A nanobody against a TfoX/Sxy family protein

The nanobody covers a largely helical surface on a TfoX/Sxy family protein from Phyllobacteriaceae. An N-terminal helix, a later helical segment and a short stretch of strand form the site, which mixes acidic side chains with aromatic and aliphatic ones. All structures and binding changes here come from computer prediction, with nothing measured in the lab.

Target sequence: MAITKEFAAYLEDLFSVLPGSHARRMFGGVGVFRQGLMYALALEDGKICLKADTETHADFQAEGCKPWIYERDGKKMDMGYWEIPERLMDDADELRQWAEKAFDVALRADARKSPKQRKFTG

Starting nanobody: QVQLQESGGGLVQTGGSLRLSCKASGRTSRIFAMAWSRQAPGKQREFVASIRSFSGNTYYSGSVKGRFTVSRDNAKETVYLQMNDLKPEDSAVYYCAARSGTSSDIGLGLYRYWGRGTQVTVSS

Mutations are always in the nanobody, whose binding loops are CDR1, CDR2 and CDR3. Each variant is made from the best design so far and compared with it.

In CDR3, the backbone of S100 hydrogen-bonds to target Y10, and R112 forms a salt bridge with target D90. Does S100→Y + R112→E give the target a stronger partner?

Prediction: No, a weaker one, with no reliable placement on the target. Tyrosine may crowd the interface, or glutamate may repel D90, but the two effects cannot be separated. The starting design stays.

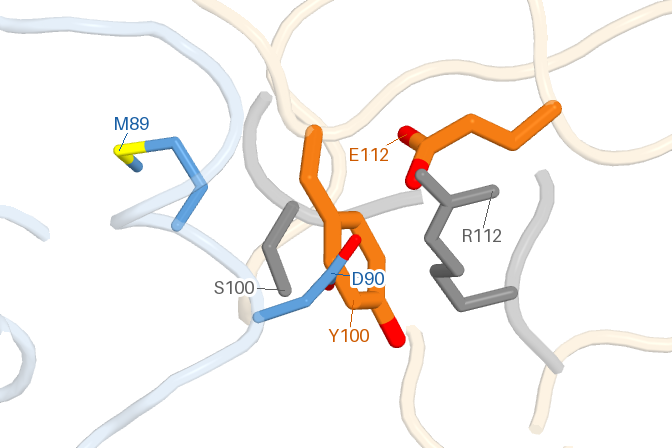
S100→Y + R112→E near target M89 and D90, with old side chains gray, new ones orange and target residues blue. Each close-up shows one of several predicted models, with close polar atoms joined by dashes; the text counts only contacts that most of the models share.

S29 in CDR1 rests against target D13 and hydrogen-bonds to it. Is there reason to worry about binding with S29→R?

Prediction: No, it should enhance binding, and it is carried forward. The arginine still lies against D13, although the hydrogen bond is gone. Extra positive charge beside this acidic helix residue is a plausible source of the gain.

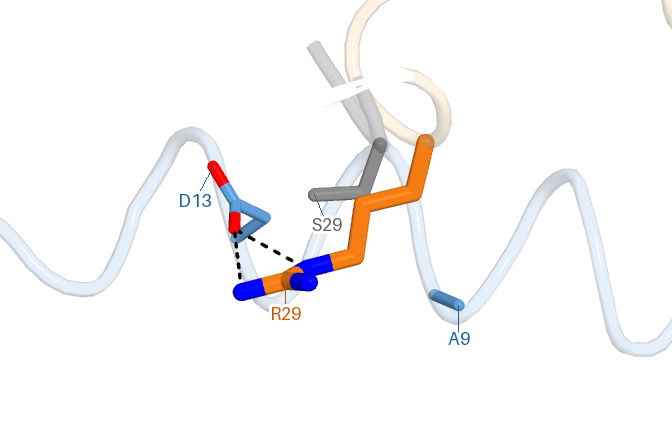
S29→R beside target A9 and D13.

Binder R29 touches target D13, while its neighbor R30 forms a salt bridge with D13, lies against target L14 and hydrogen-bonds to the backbone of target M89. Would passing over R29→A + R30→M mean missing a better binder?

Prediction: No, binding is expected to decline sharply, and the pair is dropped. No dependable complex emerges. Losing two positive charges near D13 is a likely cause, and methionine cannot donate arginine's hydrogen bond.

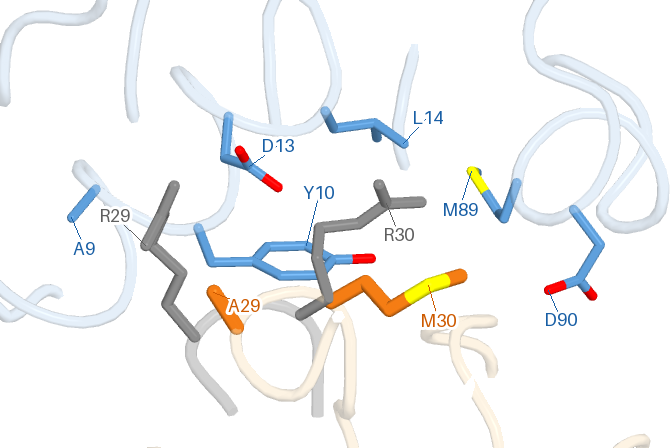
R29→A + R30→M with target D13, L14 and M89.

S103 in CDR3 hydrogen-bonds to target E86 through both its backbone and its hydroxyl. Does S103→K compromise binding?

Prediction: Yes, modelled binding weakens, so serine stays. Lysine keeps the backbone bond and leans on E86, and binder S100 gains a hydrogen bond to target D90. However, the side-chain bond to E86 is lost and no salt bridge replaces it, suggesting that a short hydroxyl fits here better than a long charged chain.

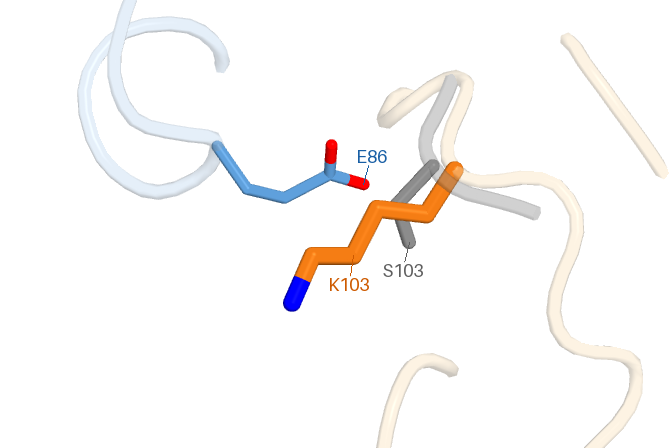
S103→K beside target E86.

Binder R27 makes a salt bridge with target D13, which binder R29 also touches. Does R27→Y + R29→N make a stronger partner than the best design so far?

Prediction: No, a much weaker one, with no convincing bound arrangement. Both arginines stay. The replacements can form hydrogen bonds but are neutral, so CDR1 probably loses much of its attraction to D13.

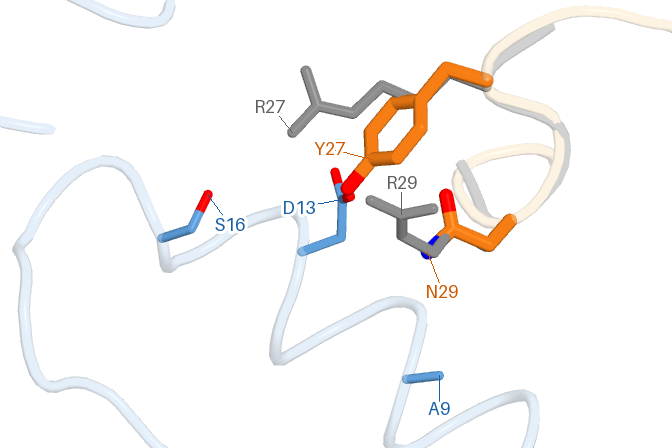
R27→Y + R29→N laid onto the earlier design's pose, near target A9, D13 and S16.

F32 in CDR1 grazes target F7, Y10 and G46, while Y113 in CDR3 has no consistent target contact. Should F32→Y + Y113→K raise concern about binding?

Prediction: No, binding should improve, and both mutations are kept. Y32 brushes the same residues plus target M1 and D45, while K113 has no lasting contact. The added hydroxyl may suit this partly polar patch, or lysine may help through overall charge. Neither can be credited alone.

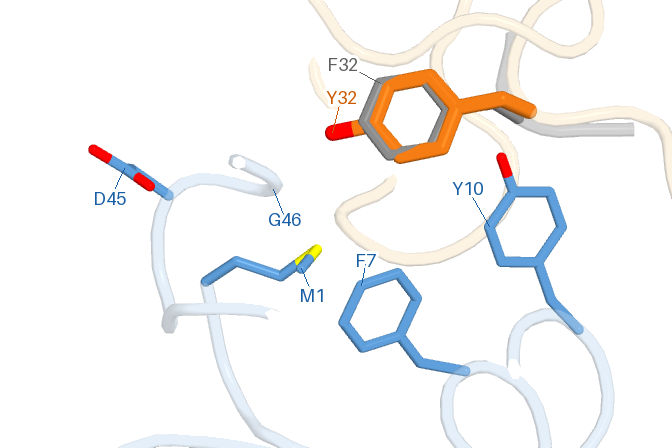
F32→Y among target M1, F7, Y10, D45 and G46.

Binder Y32 now lightly contacts that patch, from target M1 to G46. Would skipping Y32→V mean overlooking a better binder?

Prediction: No, computed binding falls steeply, and tyrosine stays. Valine settles against target Y10 and binder S100 gains a hydrogen bond to target D90, but binder S55 loses contact with target M1. The ring may fill space or support the loops in a way that a short, branched side chain cannot.

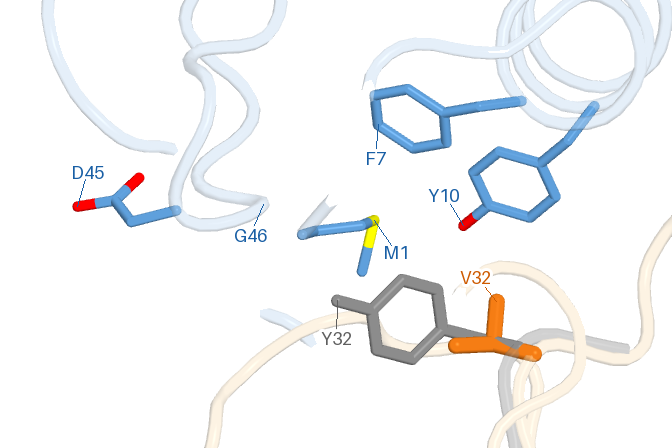
Y32→V among target M1, F7, Y10, D45 and G46.

Binder R30 links target D13, L14 and the M89 backbone, and S55 in CDR2 rests on target M1. Does R30→N + S55→M compromise binding?

Prediction: Yes, severely, and the variant is set aside. Its position on the target is uncertain. Asparagine is uncharged and probably too short to span both helical segments as arginine does, though the methionine may also contribute.

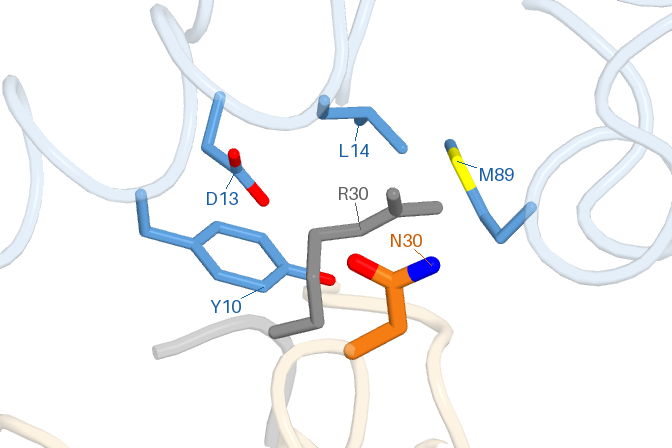
R30→N with target Y10, D13, L14 and M89.

In the best design so far, R29 forms a salt bridge with target D13, and Y32 skims the patch around target F7 and Y10. Does R29→N + Y32→R offer the target a stronger partner?

Prediction: No, a far weaker one that finds no clear binding position and is discarded. The pair moves a positive charge from beside D13 to a partly aromatic patch, and either half of that exchange could be costly.

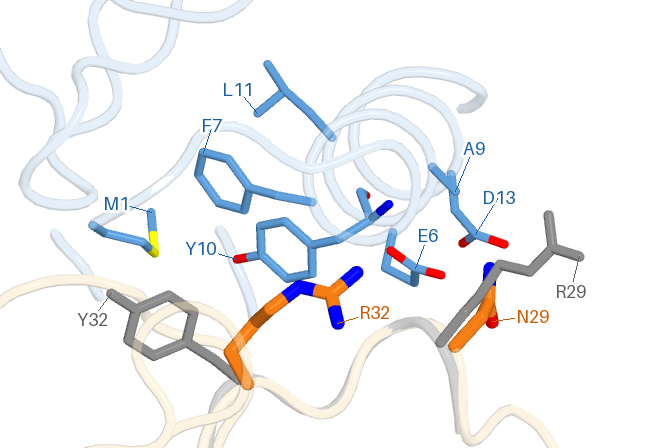
R29→N + Y32→R laid onto the earlier design's pose, near target F7, Y10 and D13.

Binder R29 therefore still pairs with target D13, and binder Y32 keeps its light contacts. Is R29→M + Y32→W cause for worry about binding?

Prediction: Yes, binding is expected to worsen greatly, so neither is kept. Methionine touches D13 without a salt bridge, and tryptophan presses against target F7, Y10 and G46. The lost charge may outweigh this closer contact, or the larger ring may itself fit poorly.

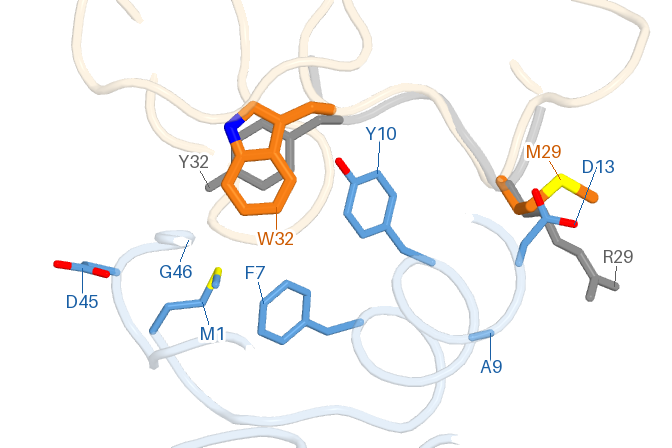
R29→M + Y32→W with target F7, Y10, D13 and G46.

G101 in CDR3 makes only glancing contact with target E86 and M89. Would leaving out G101→K mean missing a better binder?

Prediction: Yes, it should bind better, and it is carried forward. Lysine lies along target E86, M89 and D90 and forms a salt bridge with D90. Binder R27 gains a hydrogen bond to the target D13 backbone, and binder T102 now touches M89. Target E86 loses its salt bridge with binder R99 and its bond to the binder S103 backbone. Placing a positive side chain between two acids appears to be worth that trade.

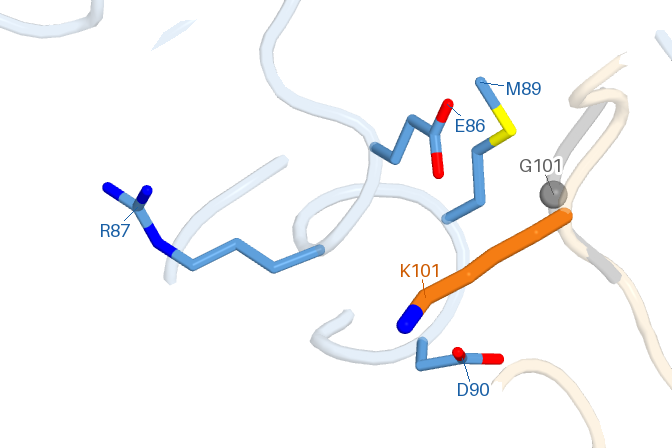
G101→K with target E86, R87, M89 and D90.

Binder R30 still holds its salt bridge to target D13, its contact with L14 and its bond to the M89 backbone. Does R30→N alone compromise binding?

Prediction: Yes, by a wide margin, leaving no trustworthy complex. Arginine stays. This single mutation shows that the position matters in its own right, probably because arginine combines charge, reach and hydrogen bonding.

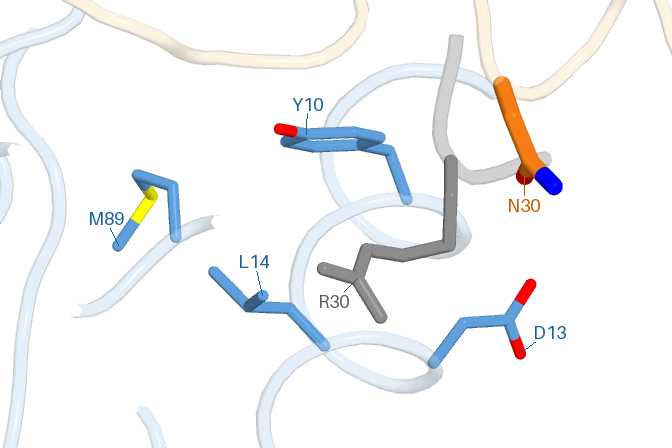
R30→N beside target Y10, D13, L14 and M89.

Binder S100 bonds through its backbone to target Y10 and through its hydroxyl to the backbone of target M89. Does S100→G yield a stronger partner?

Prediction: No, a much weaker one whose placement is unresolved, so serine is retained. Glycine removes the hydroxyl and makes the backbone more flexible, which may loosen the part of CDR3 that meets the target.

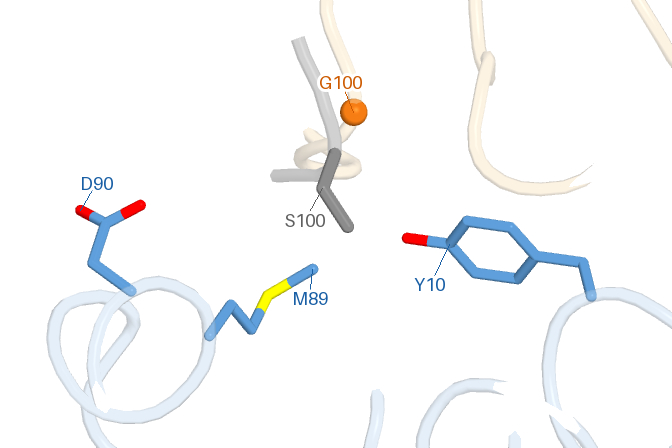
S100→G near target Y10, M89 and D90.

In CDR2, F54 sits against target E6, F7 and Y10, and S55 against target M1. Is there reason for concern over F54→R + S55→G?

Prediction: Yes, binding should be far worse, and the pair is rejected. No well-defined complex forms in the model. Even with E6 nearby, arginine probably substitutes poorly for a ring nestled against two target aromatics, and glycine may also unsettle the loop.

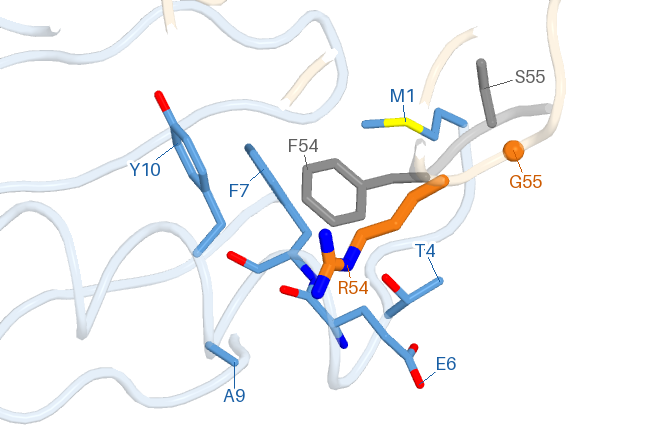
F54→R + S55→G laid onto the earlier design's pose, near target M1, E6, F7 and Y10.

Binder R27 grips target D13 by a salt bridge and a bond to its backbone, and also hydrogen-bonds to target S16. L110 in CDR3 only just reaches target E86. Would omitting R27→V + L110→I mean missing a better binder?

Prediction: No, expected binding drops heavily, with no settled position on the target, and neither mutation is kept. Valine cannot make arginine's polar contacts. That seems a likelier cause than the conservative change at 110, although neither is tested alone.

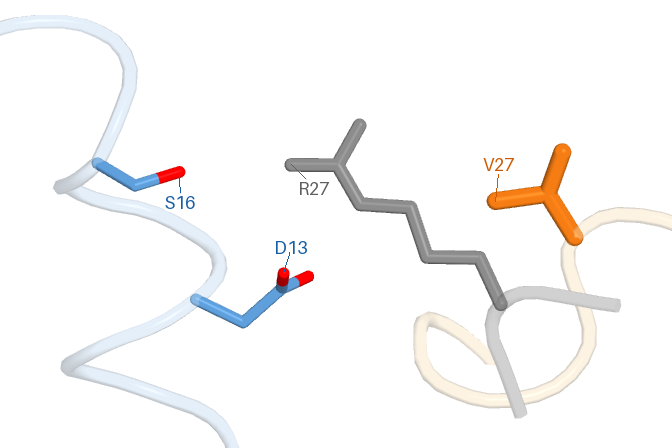
R27→V beside target D13 and S16.

Binder R27 and R30 both form salt bridges with target D13, and reach target S16 and M89 respectively. Does R27→H + R30→K compromise binding?

Prediction: Yes, greatly, and no reliable contacts can be read. Both arginines remain. Histidine is shorter and mostly neutral, while lysine keeps the charge but lacks arginine's flat array of hydrogen-bond donors, so geometry may matter alongside charge.

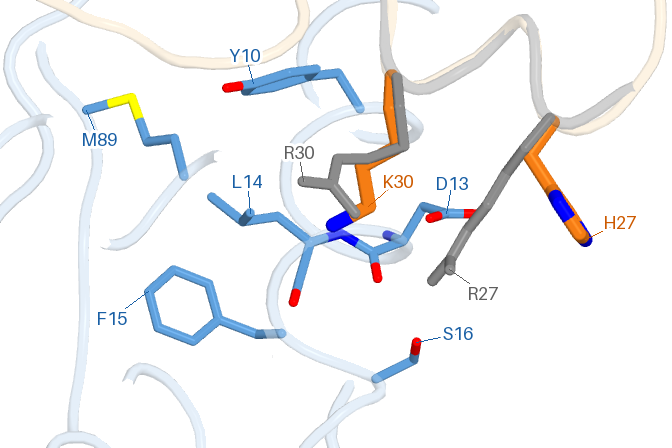
R27→H + R30→K laid onto the earlier design's pose, near target D13, L14, S16 and M89.

In CDR3, G109 has no persistent target contact, and R112 lies against target D90 in a salt bridge. Does G109→E + R112→S give the target a stronger partner?

Prediction: Yes, a stronger one, and both mutations are kept. S112 hydrogen-bonds to D90, while E109 makes no stable contact. Binder S100 gains a side-chain bond to target Y10, and the backbones of binder T102 and S103 bond to target E86. Binder K101 and T102 ease away from target M89, and K101 stops packing against D90 but keeps its salt bridge. A smaller residue at 112 may let the loop settle into better hydrogen bonding, though an indirect effect of E109 is also possible.

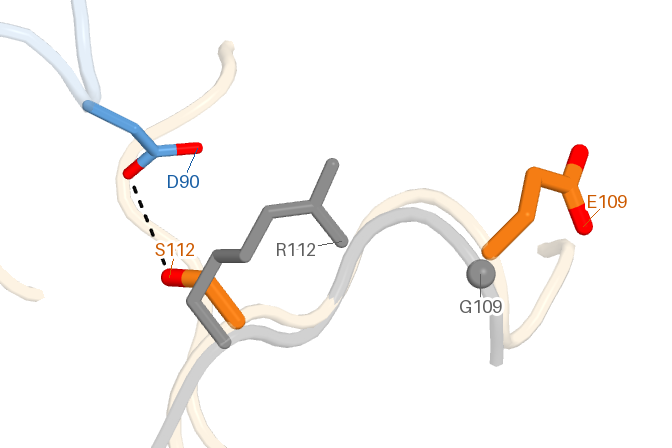
G109→E + R112→S with target D90.

This variant is the best design overall and is predicted to bind far better than the start, with a confidently modelled interface. It carries S29→R + F32→Y + G101→K + G109→E + R112→S + Y113→K.

Final nanobody: QVQLQESGGGLVQTGGSLRLSCKASGRTRRIYAMAWSRQAPGKQREFVASIRSFSGNTYYSGSVKGRFTVSRDNAKETVYLQMNDLKPEDSAVYYCAARSKTSSDIGLELYSKWGRGTQVTVSS

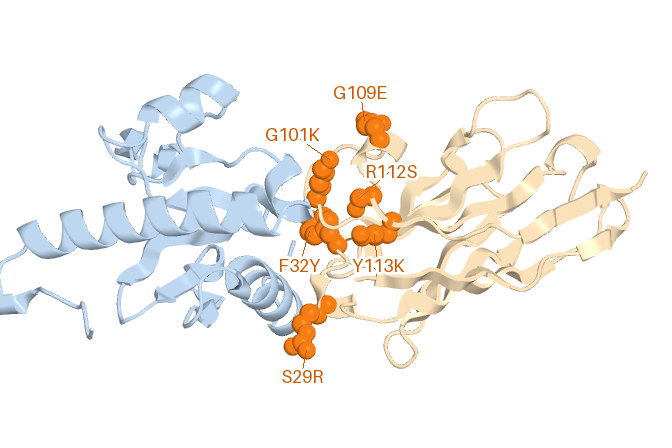
The whole final complex, with the target pale blue, the binder pale orange and side chains that differ from the start as orange spheres.

Against this target, the predictions favor arginines at binder positions 27, 29 and 30, clustered around target D13. Single mutations support R29 and R30, whereas the case for R27 rests on pairs. They also favor aromatic rings beside target F7 and Y10: tyrosine at binder position 32 and, on the evidence of one pair, phenylalanine at 54.

In CDR3, the favored arrangement is serine at 100 and 103 for short hydrogen bonds, with lysine at 101 reaching target D90. Binder T102, never mutated, links target Y10, G46 and E86. With K101 present, serine at 112 is favored together with glutamate at 109. Like E109, binder K113 arrives in a pair and has no demonstrated role of its own.

The predictions argue against removing the CDR1 arginines, shrinking position 32 to valine or reducing position 100 to glycine. They also caution against adding positive charge simply because an acid is near: lysine improves predicted binding at 101, where it forms a salt bridge, and weakens it at 103, where it displaces a hydrogen bond.